Refining an antibody against a DUF1772 protein, one side chain at a time

A tryptophan near the end of a helix is the landmark of this site on a DUF1772 domain-containing protein from Actinomycetes. Just beyond it, the helix gives way to a loop of threonines and prolines, and acidic residues from another helical stretch lie nearby. The binder is an antibody Fv, made of heavy-chain and light-chain variable domains. All structures and binding effects here are computed estimates that experiments would have to confirm.

Target sequence: MRNRLLLGLSLLSTGLLAGAFGYGAANLVPTFNAVPLDMRLEFHTELMKMNGITMQGAMAVSGLSTLALAALTRERTRSLVATAGLLTVTSFLITRFGNVPINGRIKQWAATTPPADHAKILHRWELFNDARTCTAIAAFAILIYVALYQAGKRAAEHHATHDSPVEGRGAYPGRPE

Starting antibody: VH: QVQLLESGAELARPGASVKLSCKASGYTFTDYTMQWVRQRPGQGLEWIGAINLRRGKLRYSQKFKGKATLTADTSSSTASMQLSSLASEDSAVYYCARWADDGSYWGQGTSVTVSS VL: DIQMTQSPSSLSASLGGKVTITCKANQDAEGVVAWYQHKPGKGPRLLIYYADELASGISSRFSGSGSGRDYSFSISNLEPEDAATYYCLQLDDLPFTFGGGTKLEIK

In silico complex, binder last:
């Protein structure tokens, strides 16, 4: 029960994180590059005010739930969930050391004037955004695989307790009600 | 050549208002934000505020809210700052400036003297 | 508000020498610190931006460094025209704030 709830929380939070980053990469970035520069800078600055708490919250819940799940699992499942946790940590590190410093420059440019080389710097932000999106999606994909494996394992155990001959039932009925 | 030309020196009584102007040339006025800075006698530089010249967004230092009012006239490429309720501590040299990361241009400064 | 504490407040040095000026912020300025030269009767001149990047047209005799709360500015091979007042400016967060200034005299 606790492991299934923790897997659900990990899936939900990681899926929301991956979806938010994916929307950023697929929709916000092309839109930023289609509007006037001063509009992009101001909108990006205002968006960061809203995202700061929401994205930190999503990363915290994703990381903590995934690491807690890794601590409560064994064998290959532990290895897979730990890998998803490391990918989530990598997404955080890319954000903290890649995106956040450039966000600070964007904030300043919105209040002053962007430099002549702003396009190069904004492109670097976009590459960091792509990287953190990929790690979040990879973490989500691993957690989906874990959920499907656990569901298949439970189905196999159900067949072993209900459809097996009497000799097969001699070990255990593995079916809680 | 980028140039910011500020209005001439002002002498005012306490409680009066003055309007300082800054005429820009040599660049597209609306592509940049105009900054305002002051220096009181014997003191360092203080940031007053800024106006985004394309959309008119205003930013003020808290100290100067209610004291300074920033405006612009894009047809004349002129930014203005009105100083209200003048007191002796408002006596200073006032600068307009255009800042970018790798370059900045400043006006020559406008002296404001408040005396009874 | 970020406050910039600049030191020393004044400084004398010989031609051809080197000087270093520091600014300390009361909170992290994220490396968004500029250094200005100000001579009487003229507007300030930008020398260094983003703590360590040389502004366009500025001699490599000027340099900057620092991160977080601690920033330094240096002038090497001092020339007579380097006599001026120097300011740090943080541009990380509003309101933008200057250091108190350092008056440099050349002996």
């Amino acid at each position: 029960m606790r492991n299934r709830l923790l897997l659900g929380l990990s899936l939900l939070s990681t899926g929301l994180l991956a979806g938010a980053f994916g929307y950023g990469a697929a929709n916000l970035v092309p839109t930023f590059n289609a509007v006037p520069l001063d509009m992009r800078l101001e909108f990006h600055t205002e968006l960061m005010k809203m995202n700061g708490i929401t994205m930190q919250g999503a990363m915290a819940v994703s990381g903590l739930s995934t690491l807690a799940l890794a601590a409560l699992t064994r064998e290959r499942t532990r290895s897979l969930v730990a890998t998803a946790g490391l990918l989530t940590v990598t997404s955080f590190l890319i954000t903290r050391f890649g995106n956040v410093p450039i966000n600070g420059r964007i904030k300043q440019w919105a209040a002053t004037t962007p430099p002549a080389d702003h396009a190069k710097i904004l492109h670097r932000w976009e590459l960091f955004n792509d990287a953190r999106t990929c790690t979040a999606i990879a973490a989500f994909a691993i957690l989906i695989y874990v959920a499907l494996y656990q569901a298949g394992k439970r189905a196999a155990e159900h067949h072993a307790t209900h459809d097996s001959p009497v000799e097969g039932r001699g070990a255990y009925p593995g079916r809680p009600e | 050549q980028v140039q910011l030309l500020e209005s001439g020196a002002e002498l005012a009584r306490p409680g009066a208002s003055v309007k300082l102007s800054c005429k820009a040339s040599g660049y597209t006025f609306t592509d940049y934000t105009m900054q305002w800075v002051r220096q009181r006698p014997g003191q360092g530089l203080e940031w007053i505020g800024a106006i985004n010249l394309r959309r008119g967004k205003l930013r003020y230092s808290q100290k100067f809210k209610g004291k300074a009012t920033l405006t612009a006239d894009t047809s004349s490429s002129t930014a203005s700052m009105q100083l209200s309720s003048l007191a002796s501590e408002d006596s200073a040299v006032y600068y307009c400036a255009r800042w970018a990361d790798d370059g900045s241009y400043w006006g020559q400064g406008t002296s404001v003297t408040v005396s009874s | 508000d970020i406050q910039m504490t600049q030191s020393p407040s004044s400084l004398s040095a010989s031609l051809g020498g080197k000087v270093t000026i520091t600014c300390k912020a009361n909170q992290d300025a994220e490396g968004v610190v500029a250094w200005y030269q100000h001579k009487p009767g003229k507007g300030p001149r930008l020398l260094i931006y983003y703590a360590d990047e040389l502004a366009s047209g500025i001699s490599s005799r000027f340099s900057g460094s620092g991160s977080g709360r601690d920033y330094s500015f240096s002038i090497s091979n001092l020339e007579p025209e380097d006599a001026a007042t120097y300011y740090c400016l943080q541009l990380d967060d509003l309101p933008f704030t200057f250091g108190g200034g350092t008056k440099l005299e050349i002996k």

Numbering runs sequentially along each chain and follows no antibody scheme. Antibody residues are marked heavy-chain or light-chain, and all others belong to the target.

In the starting model, the heavy-chain CDR-H1 and CDR-H3 loops hold the target from Ala111 to Thr113, while heavy-chain Asp101 hydrogen-bonds to Gln108 and the landmark Trp109. Basic residues in CDR-H2 pair with Asp38 and Glu42, and the light-chain loops lie along the helix around Gln108. Each round makes one change to the incumbent, the best design so far, and is judged against it.

Round 1 introduces heavy-chain p.Asp102Tyr in CDR-H3, giving what is likely a poorer binder than the incumbent. The aspartate only grazes target Pro115, whereas the tyrosine rests against it. Aromatic rings often suit proline, but here the neighbouring heavy-chain Asp101 loses its hydrogen bond to Gln108. The aspartate stays.

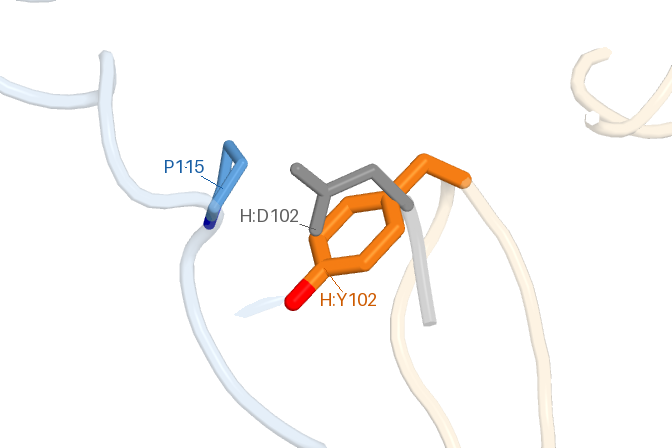
Heavy-chain p.Asp102Tyr beside target Pro115, with the old side chain gray, the new one orange and target residues blue. Dashes in these pictures mark polar contacts in a single prediction; the text counts only contacts that most of the models share.

In round 2, heavy-chain p.Asp102Leu reduces predicted affinity for the target. The aspartate's marginal contact with Pro115 gives way to a leucine that cannot be placed with confidence, so the contacts offer no explanation. The change is dropped.

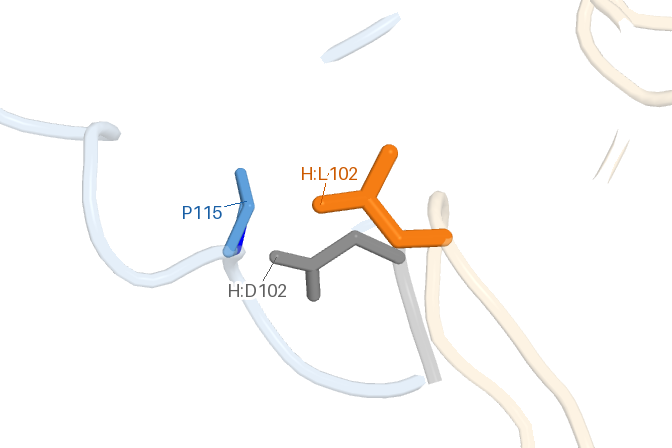
Heavy-chain p.Asp102Leu with target Pro115.

Round 3 modifies CDR-H2 through heavy-chain p.Lys57Trp, and computed affinity falls. The lysine lies against target Glu42 and forms a salt bridge with it, while the model with tryptophan is too uncertain to read. A bulky, neutral ring plausibly suits this acidic patch less than a flexible, positive side chain does. The lysine is retained.

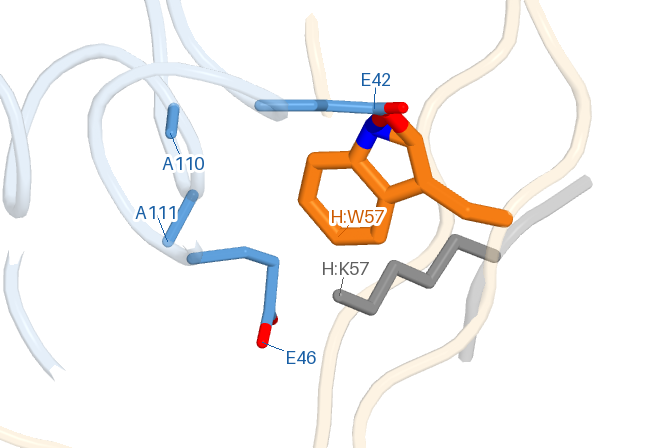
Heavy-chain p.Lys57Trp with target Glu42, Glu46, Ala110 and Ala111.

Relative to the incumbent, light-chain p.Asp92Tyr in CDR-L3 strengthens the modelled association in round 4. The aspartate hydrogen-bonds to target Lys107 through its own backbone. The tyrosine instead lies across Gly104 and Lys107, and light-chain Val32 also comes to rest on Gly104. Glycine leaves an open patch on a helix, and lysine has a long hydrocarbon stem, so together they probably make a good seat for a flat ring. This design becomes the incumbent.

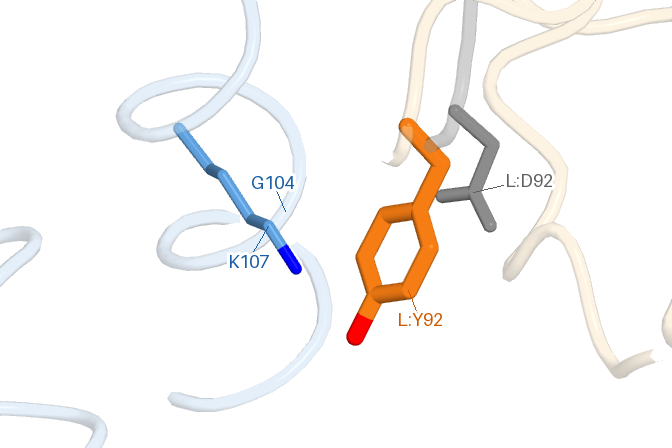
Light-chain p.Asp92Tyr with target Gly104 and Lys107.

Round 5 tests heavy-chain p.Asp101Tyr in CDR-H3: a probable impairment, and a large one. The aspartate's hydrogen bonds to target Gln108 and Trp109 disappear. The tyrosine keeps the contact with Pro115 and adds a backbone-to-backbone bond with Thr113, but light-chain Phe96 comes away from Thr112. A compact carboxylate readily accepts hydrogen bonds from glutamine and tryptophan, a job the long ring apparently cannot take over. The change is discarded.

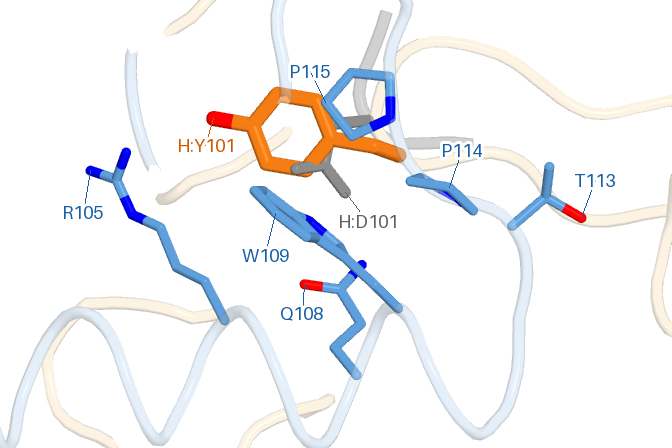
Heavy-chain p.Asp101Tyr with target Gln108, Trp109, Thr113 and Pro115.

In round 6, the antibody bearing heavy-chain p.Arg55Tyr in CDR-H2 is expected to stick less well than the incumbent. Both side chains lean on target Asp38, but only the arginine forms a salt bridge with it. Since the contact survives, the missing charge is the likely cause, and the arginine remains.

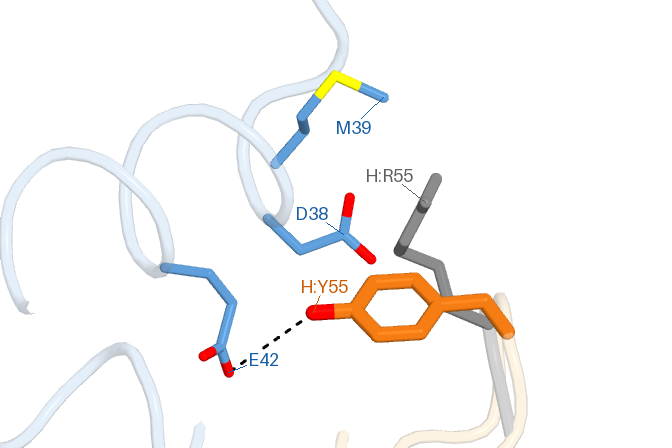
Heavy-chain p.Arg55Tyr with target Asp38, Met39 and Glu42.

Round 7 brings heavy-chain p.Lys57Arg, likely on par with the incumbent. The lysine's packing and salt bridge with target Glu42 dwindle to a glancing contact. Set beside the tryptophan result, this suggests that a flexible, positive side chain near the acidic patch matters more than that particular bridge. With nothing gained, the lysine stays.

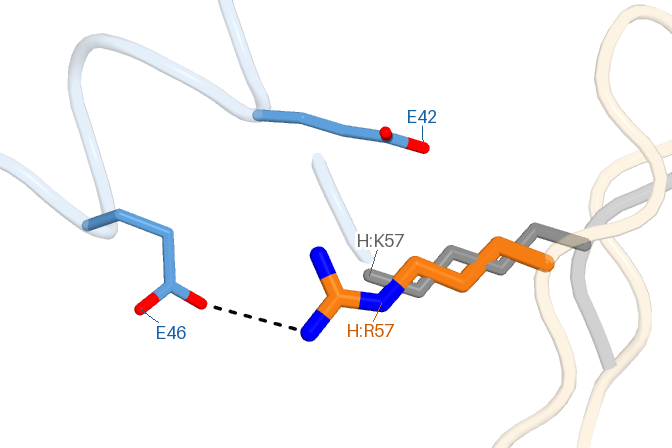
Heavy-chain p.Lys57Arg with target Glu42 and Glu46.

In round 8, light-chain p.Leu91Asn in CDR-L3 sharply reduces predicted affinity. The asparagine still sits against target Gln108, as the leucine does, but Gln108 trades its hydrogen bond with heavy-chain Asp101 for one with light-chain Tyr50. The leucine may supply a well-fitted nonpolar surface that holds the glutamine in position, so a preserved contact need not be an equivalent one. The change is not kept.

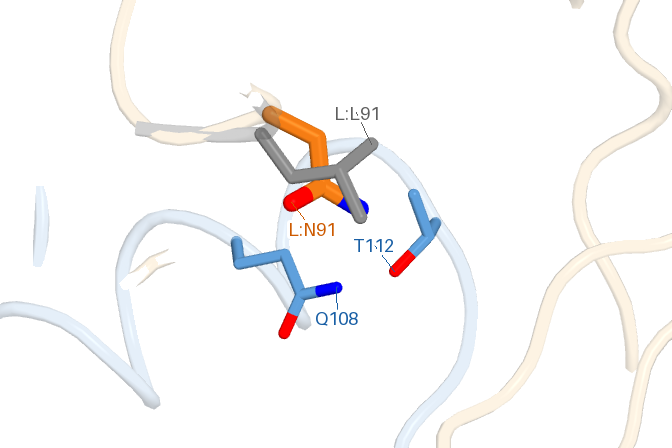
Light-chain p.Leu91Asn with target Gln108 and Thr112.

Round 9 alters the antibody through light-chain p.Tyr92Asn, and modelled affinity falls. The ring's packing on target Gly104 and Lys107 is replaced by a backbone hydrogen bond to Lys107, as seen with the original aspartate. Asparagine resembles aspartate without the charge, so shedding that charge probably does not explain the tyrosine's advantage. The tyrosine stays.

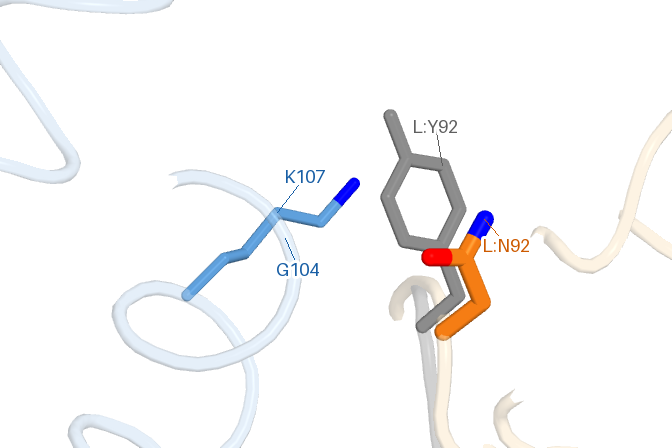
Light-chain p.Tyr92Asn with target Gly104 and Lys107.

Compared with the incumbent, light-chain p.Leu91Tyr greatly weakens the predicted association in round 10. The leucine nestles against target Gln108, but no dependable arrangement emerges for the tyrosine. Crowding is possible, though the contacts cannot show it. Having outdone both a smaller polar residue and a larger aromatic one, the leucine is retained.

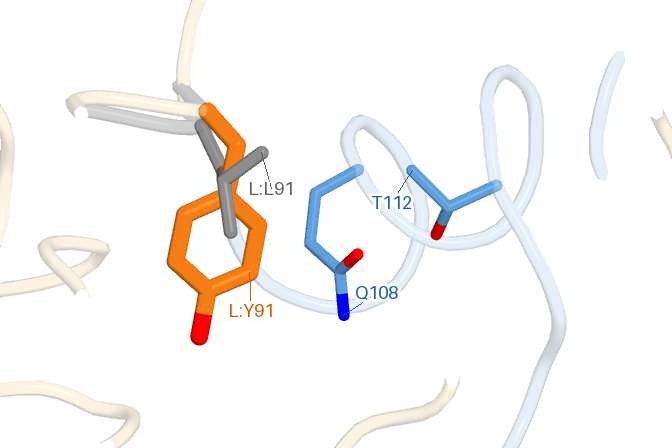
Light-chain p.Leu91Tyr with target Gln108 and Thr112.

Round 11 tests light-chain p.Tyr92Gln: a probable impairment. The glutamine gives up the packing on target Gly104 and Lys107 for the familiar backbone bond to Lys107, and light-chain Val32 leaves Gly104 too. Light-chain Tyr50 switches its hydrogen bond from Trp109 to Gln108 and packs there, while heavy-chain Arg54 settles against Asp38. These gains apparently fail to make up for the ring, and the incumbent stands.

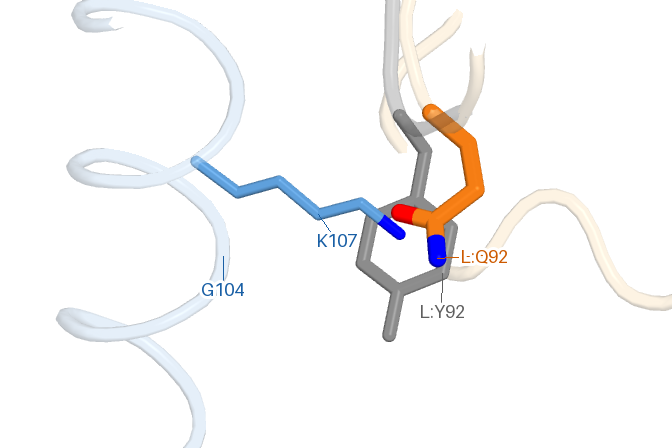
Light-chain p.Tyr92Gln with target Gly104 and Lys107.

In round 12, the antibody carrying light-chain p.Tyr92Arg is predicted to hold the target less tightly than the incumbent. The tyrosine's packing is lost, as is the contact between light-chain Val32 and Gly104, and the arginine brings a positive charge close to target Lys107. Repulsion may add to the cost, but the neutral amides also fall short, so the absent ring is the common thread. The change is dropped.

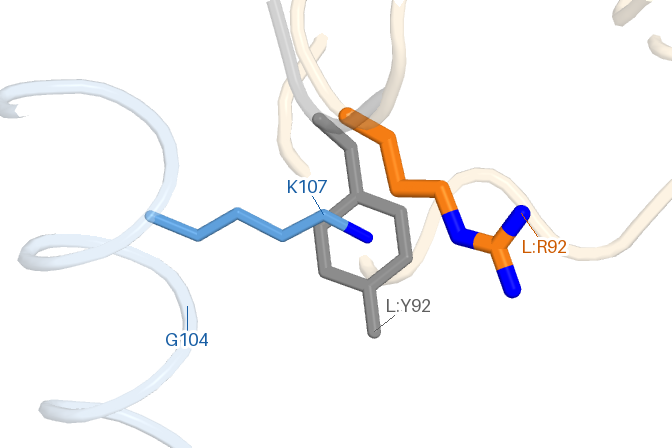
Light-chain p.Tyr92Arg with target Gly104 and Lys107.

Round 13 introduces heavy-chain p.Gln35Phe in CDR-H1, likely a far poorer binder than the incumbent. The glutamine hydrogen-bonds to the backbone of target Ala111 at the end of the helix. Phenylalanine cannot do so and presses on Thr112 instead. Heavy-chain Asp101 gains bonds to Thr112 and Thr113, and heavy-chain Arg54 packs on Asp38. However, heavy-chain Lys57 loses its bridge to Glu42, light-chain Val32 leaves Gly104, and light-chain Leu91 leaves Gln108. The ring seems both to remove an anchor and to disturb the wider fit, so the glutamine remains.

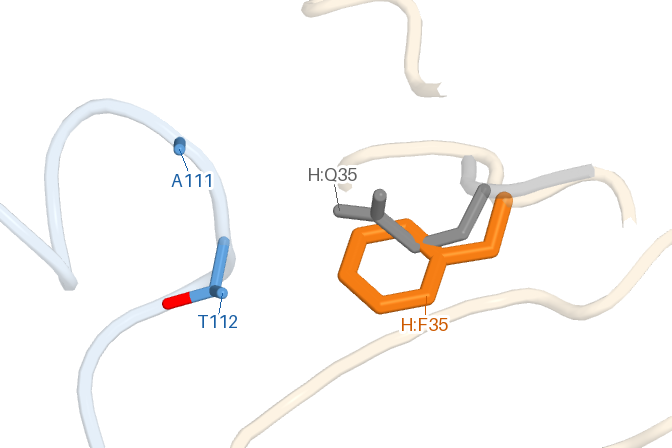
Heavy-chain p.Gln35Phe with target Ala111 and Thr112.

In round 14, light-chain p.Val32Arg in CDR-L1 is about neutral for predicted affinity. The valine touches target Gly104 and Gln108, whereas the arginine keeps Gly104 and reaches the backbone of Pro101 with a hydrogen bond. Heavy-chain Asp101 gains a salt bridge to Arg105 and packing on Trp109, and heavy-chain Arg54 packs on Asp38. Meanwhile light-chain Tyr92 loses its seat on Gly104 and Lys107. Gains and losses appear to cancel, and the valine stays.

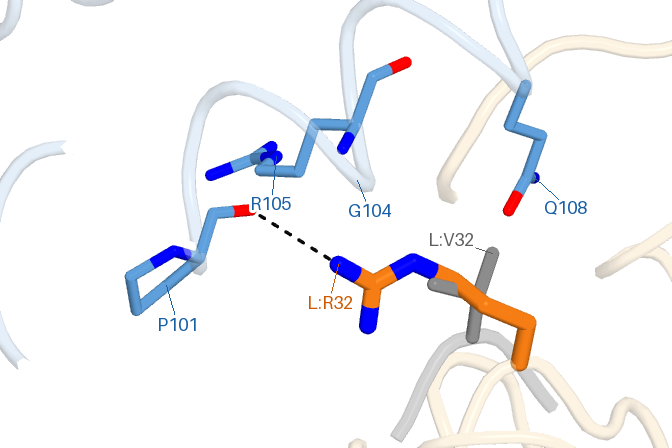
Light-chain p.Val32Arg with target Pro101, Gly104, Arg105 and Gln108.

Round 15 modifies CDR-H3 through heavy-chain p.Asp102Trp, and computed affinity falls. The aspartate has no lasting contact with the target, while the tryptophan lies against Pro115, so the contacts do not account for the decline. Tyrosine, leucine and tryptophan all fare worse here, hinting that the aspartate helps indirectly, perhaps through loop shape or exposure to water. It is retained.

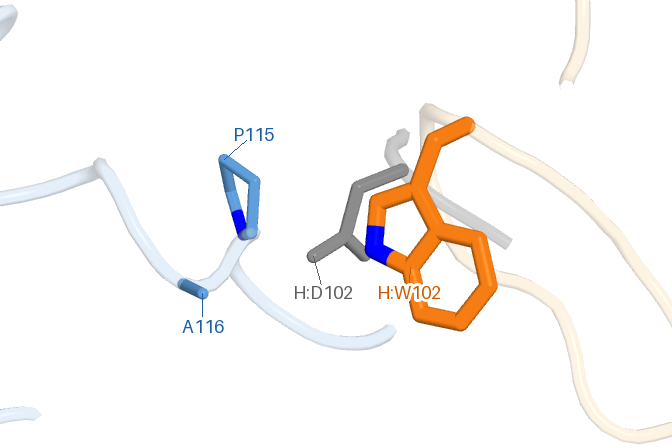
Heavy-chain p.Asp102Trp with target Pro115 and Ala116.

Relative to the incumbent, heavy-chain p.Ala100Val in CDR-H3 strengthens the predicted association in round 16. The alanine scarcely reaches target Thr113, but the valine fits against both Thr113 and Pro115. Its extra methyl groups plausibly fill a small gap along the loop. Further away, heavy-chain Asn52 gains a hydrogen bond to Asp38, heavy-chain Arg54 packs on that same residue, and light-chain Asp93 meets Lys107. The valine joins light-chain Tyr92 in a new incumbent.

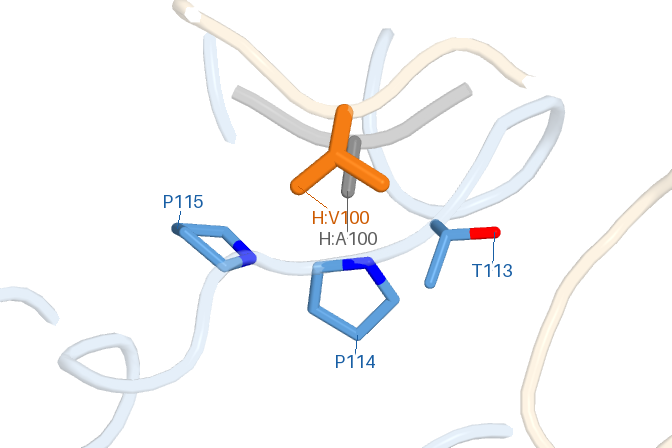
Heavy-chain p.Ala100Val with target Thr113, Pro114 and Pro115.

Round 17 revisits heavy-chain p.Asp101Tyr, now beside the valine: a probable impairment. The aspartate's side-chain bonds to target Gln108 and Trp109 are lost. The tyrosine packs on Pro114 and Pro115 and bonds to Gln108 and Thr113 through its backbone, and the antibody shifts on the target. Salt bridges form from heavy-chain Arg55 to Asp38 and from light-chain Glu53 to Arg105, and light-chain Tyr50 meets Gly104. But heavy-chain Thr33 lets go of Thr112 and Thr113. The new contacts seem a poor exchange for that hold and the aspartate's bonds, and the change is discarded.

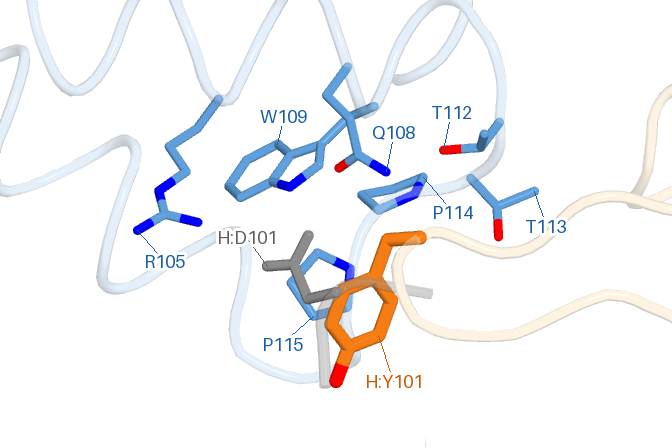
Heavy-chain p.Asp101Tyr with target Gln108, Trp109, Thr112, Thr113, Pro114 and Pro115.

The best design overall carries light-chain p.Asp92Tyr and heavy-chain p.Ala100Val. It is predicted to bind far better than the starting antibody, and its interface is modelled with confidence.

Final antibody: VH: QVQLLESGAELARPGASVKLSCKASGYTFTDYTMQWVRQRPGQGLEWIGAINLRRGKLRYSQKFKGKATLTADTSSSTASMQLSSLASEDSAVYYCARWVDDGSYWGQGTSVTVSS VL: DIQMTQSPSSLSASLGGKVTITCKANQDAEGVVAWYQHKPGKGPRLLIYYADELASGISSRFSGSGSGRDYSFSISNLEPEDAATYYCLQLYDLPFTFGGGTKLEIK

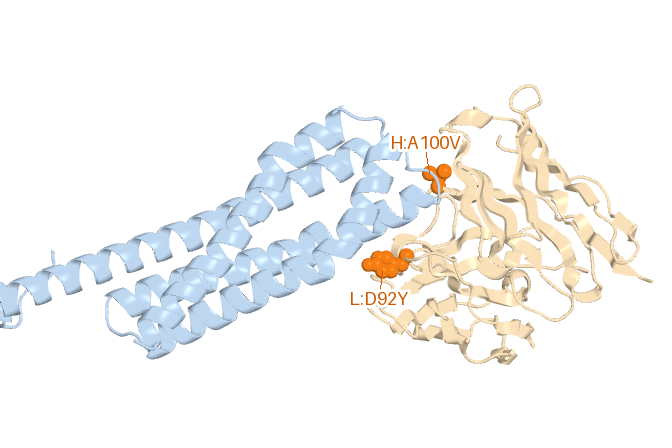
The whole final complex, with the target pale blue, the antibody pale orange and the side chains that differ from the start as orange spheres.

The predictions favor a binder that covers the end of the target helix and the loop beyond it with closely fitted side chains. They favor an aromatic ring at light-chain 92 over Gly104 and Lys107, a leucine at light-chain 91 against Gln108, and a small branched hydrophobe at heavy-chain 100 against Thr113 and Pro115. The polar anchors to preserve are heavy-chain Asp101, bonding to Gln108 and Trp109, and heavy-chain Gln35, bonding to the Ala111 backbone. Heavy-chain Thr33 and Trp99 also hold Thr112 and Thr113 in the model, though neither is varied here. Facing Asp38 and Glu42, positive side chains are preferred at heavy-chain 55 and 57, with lysine and arginine about equal at the latter.

The predictions disfavor the aromatic replacements tried at heavy-chain 35, 55, 57 and 101 and at light-chain 91, as well as asparagine at light-chain 91. They also weigh against large hydrophobes at heavy-chain 102 and against aspartate, amides or arginine at light-chain 92. Added bulk appears to pay where it covers open target surface and leaves the existing polar anchors in place.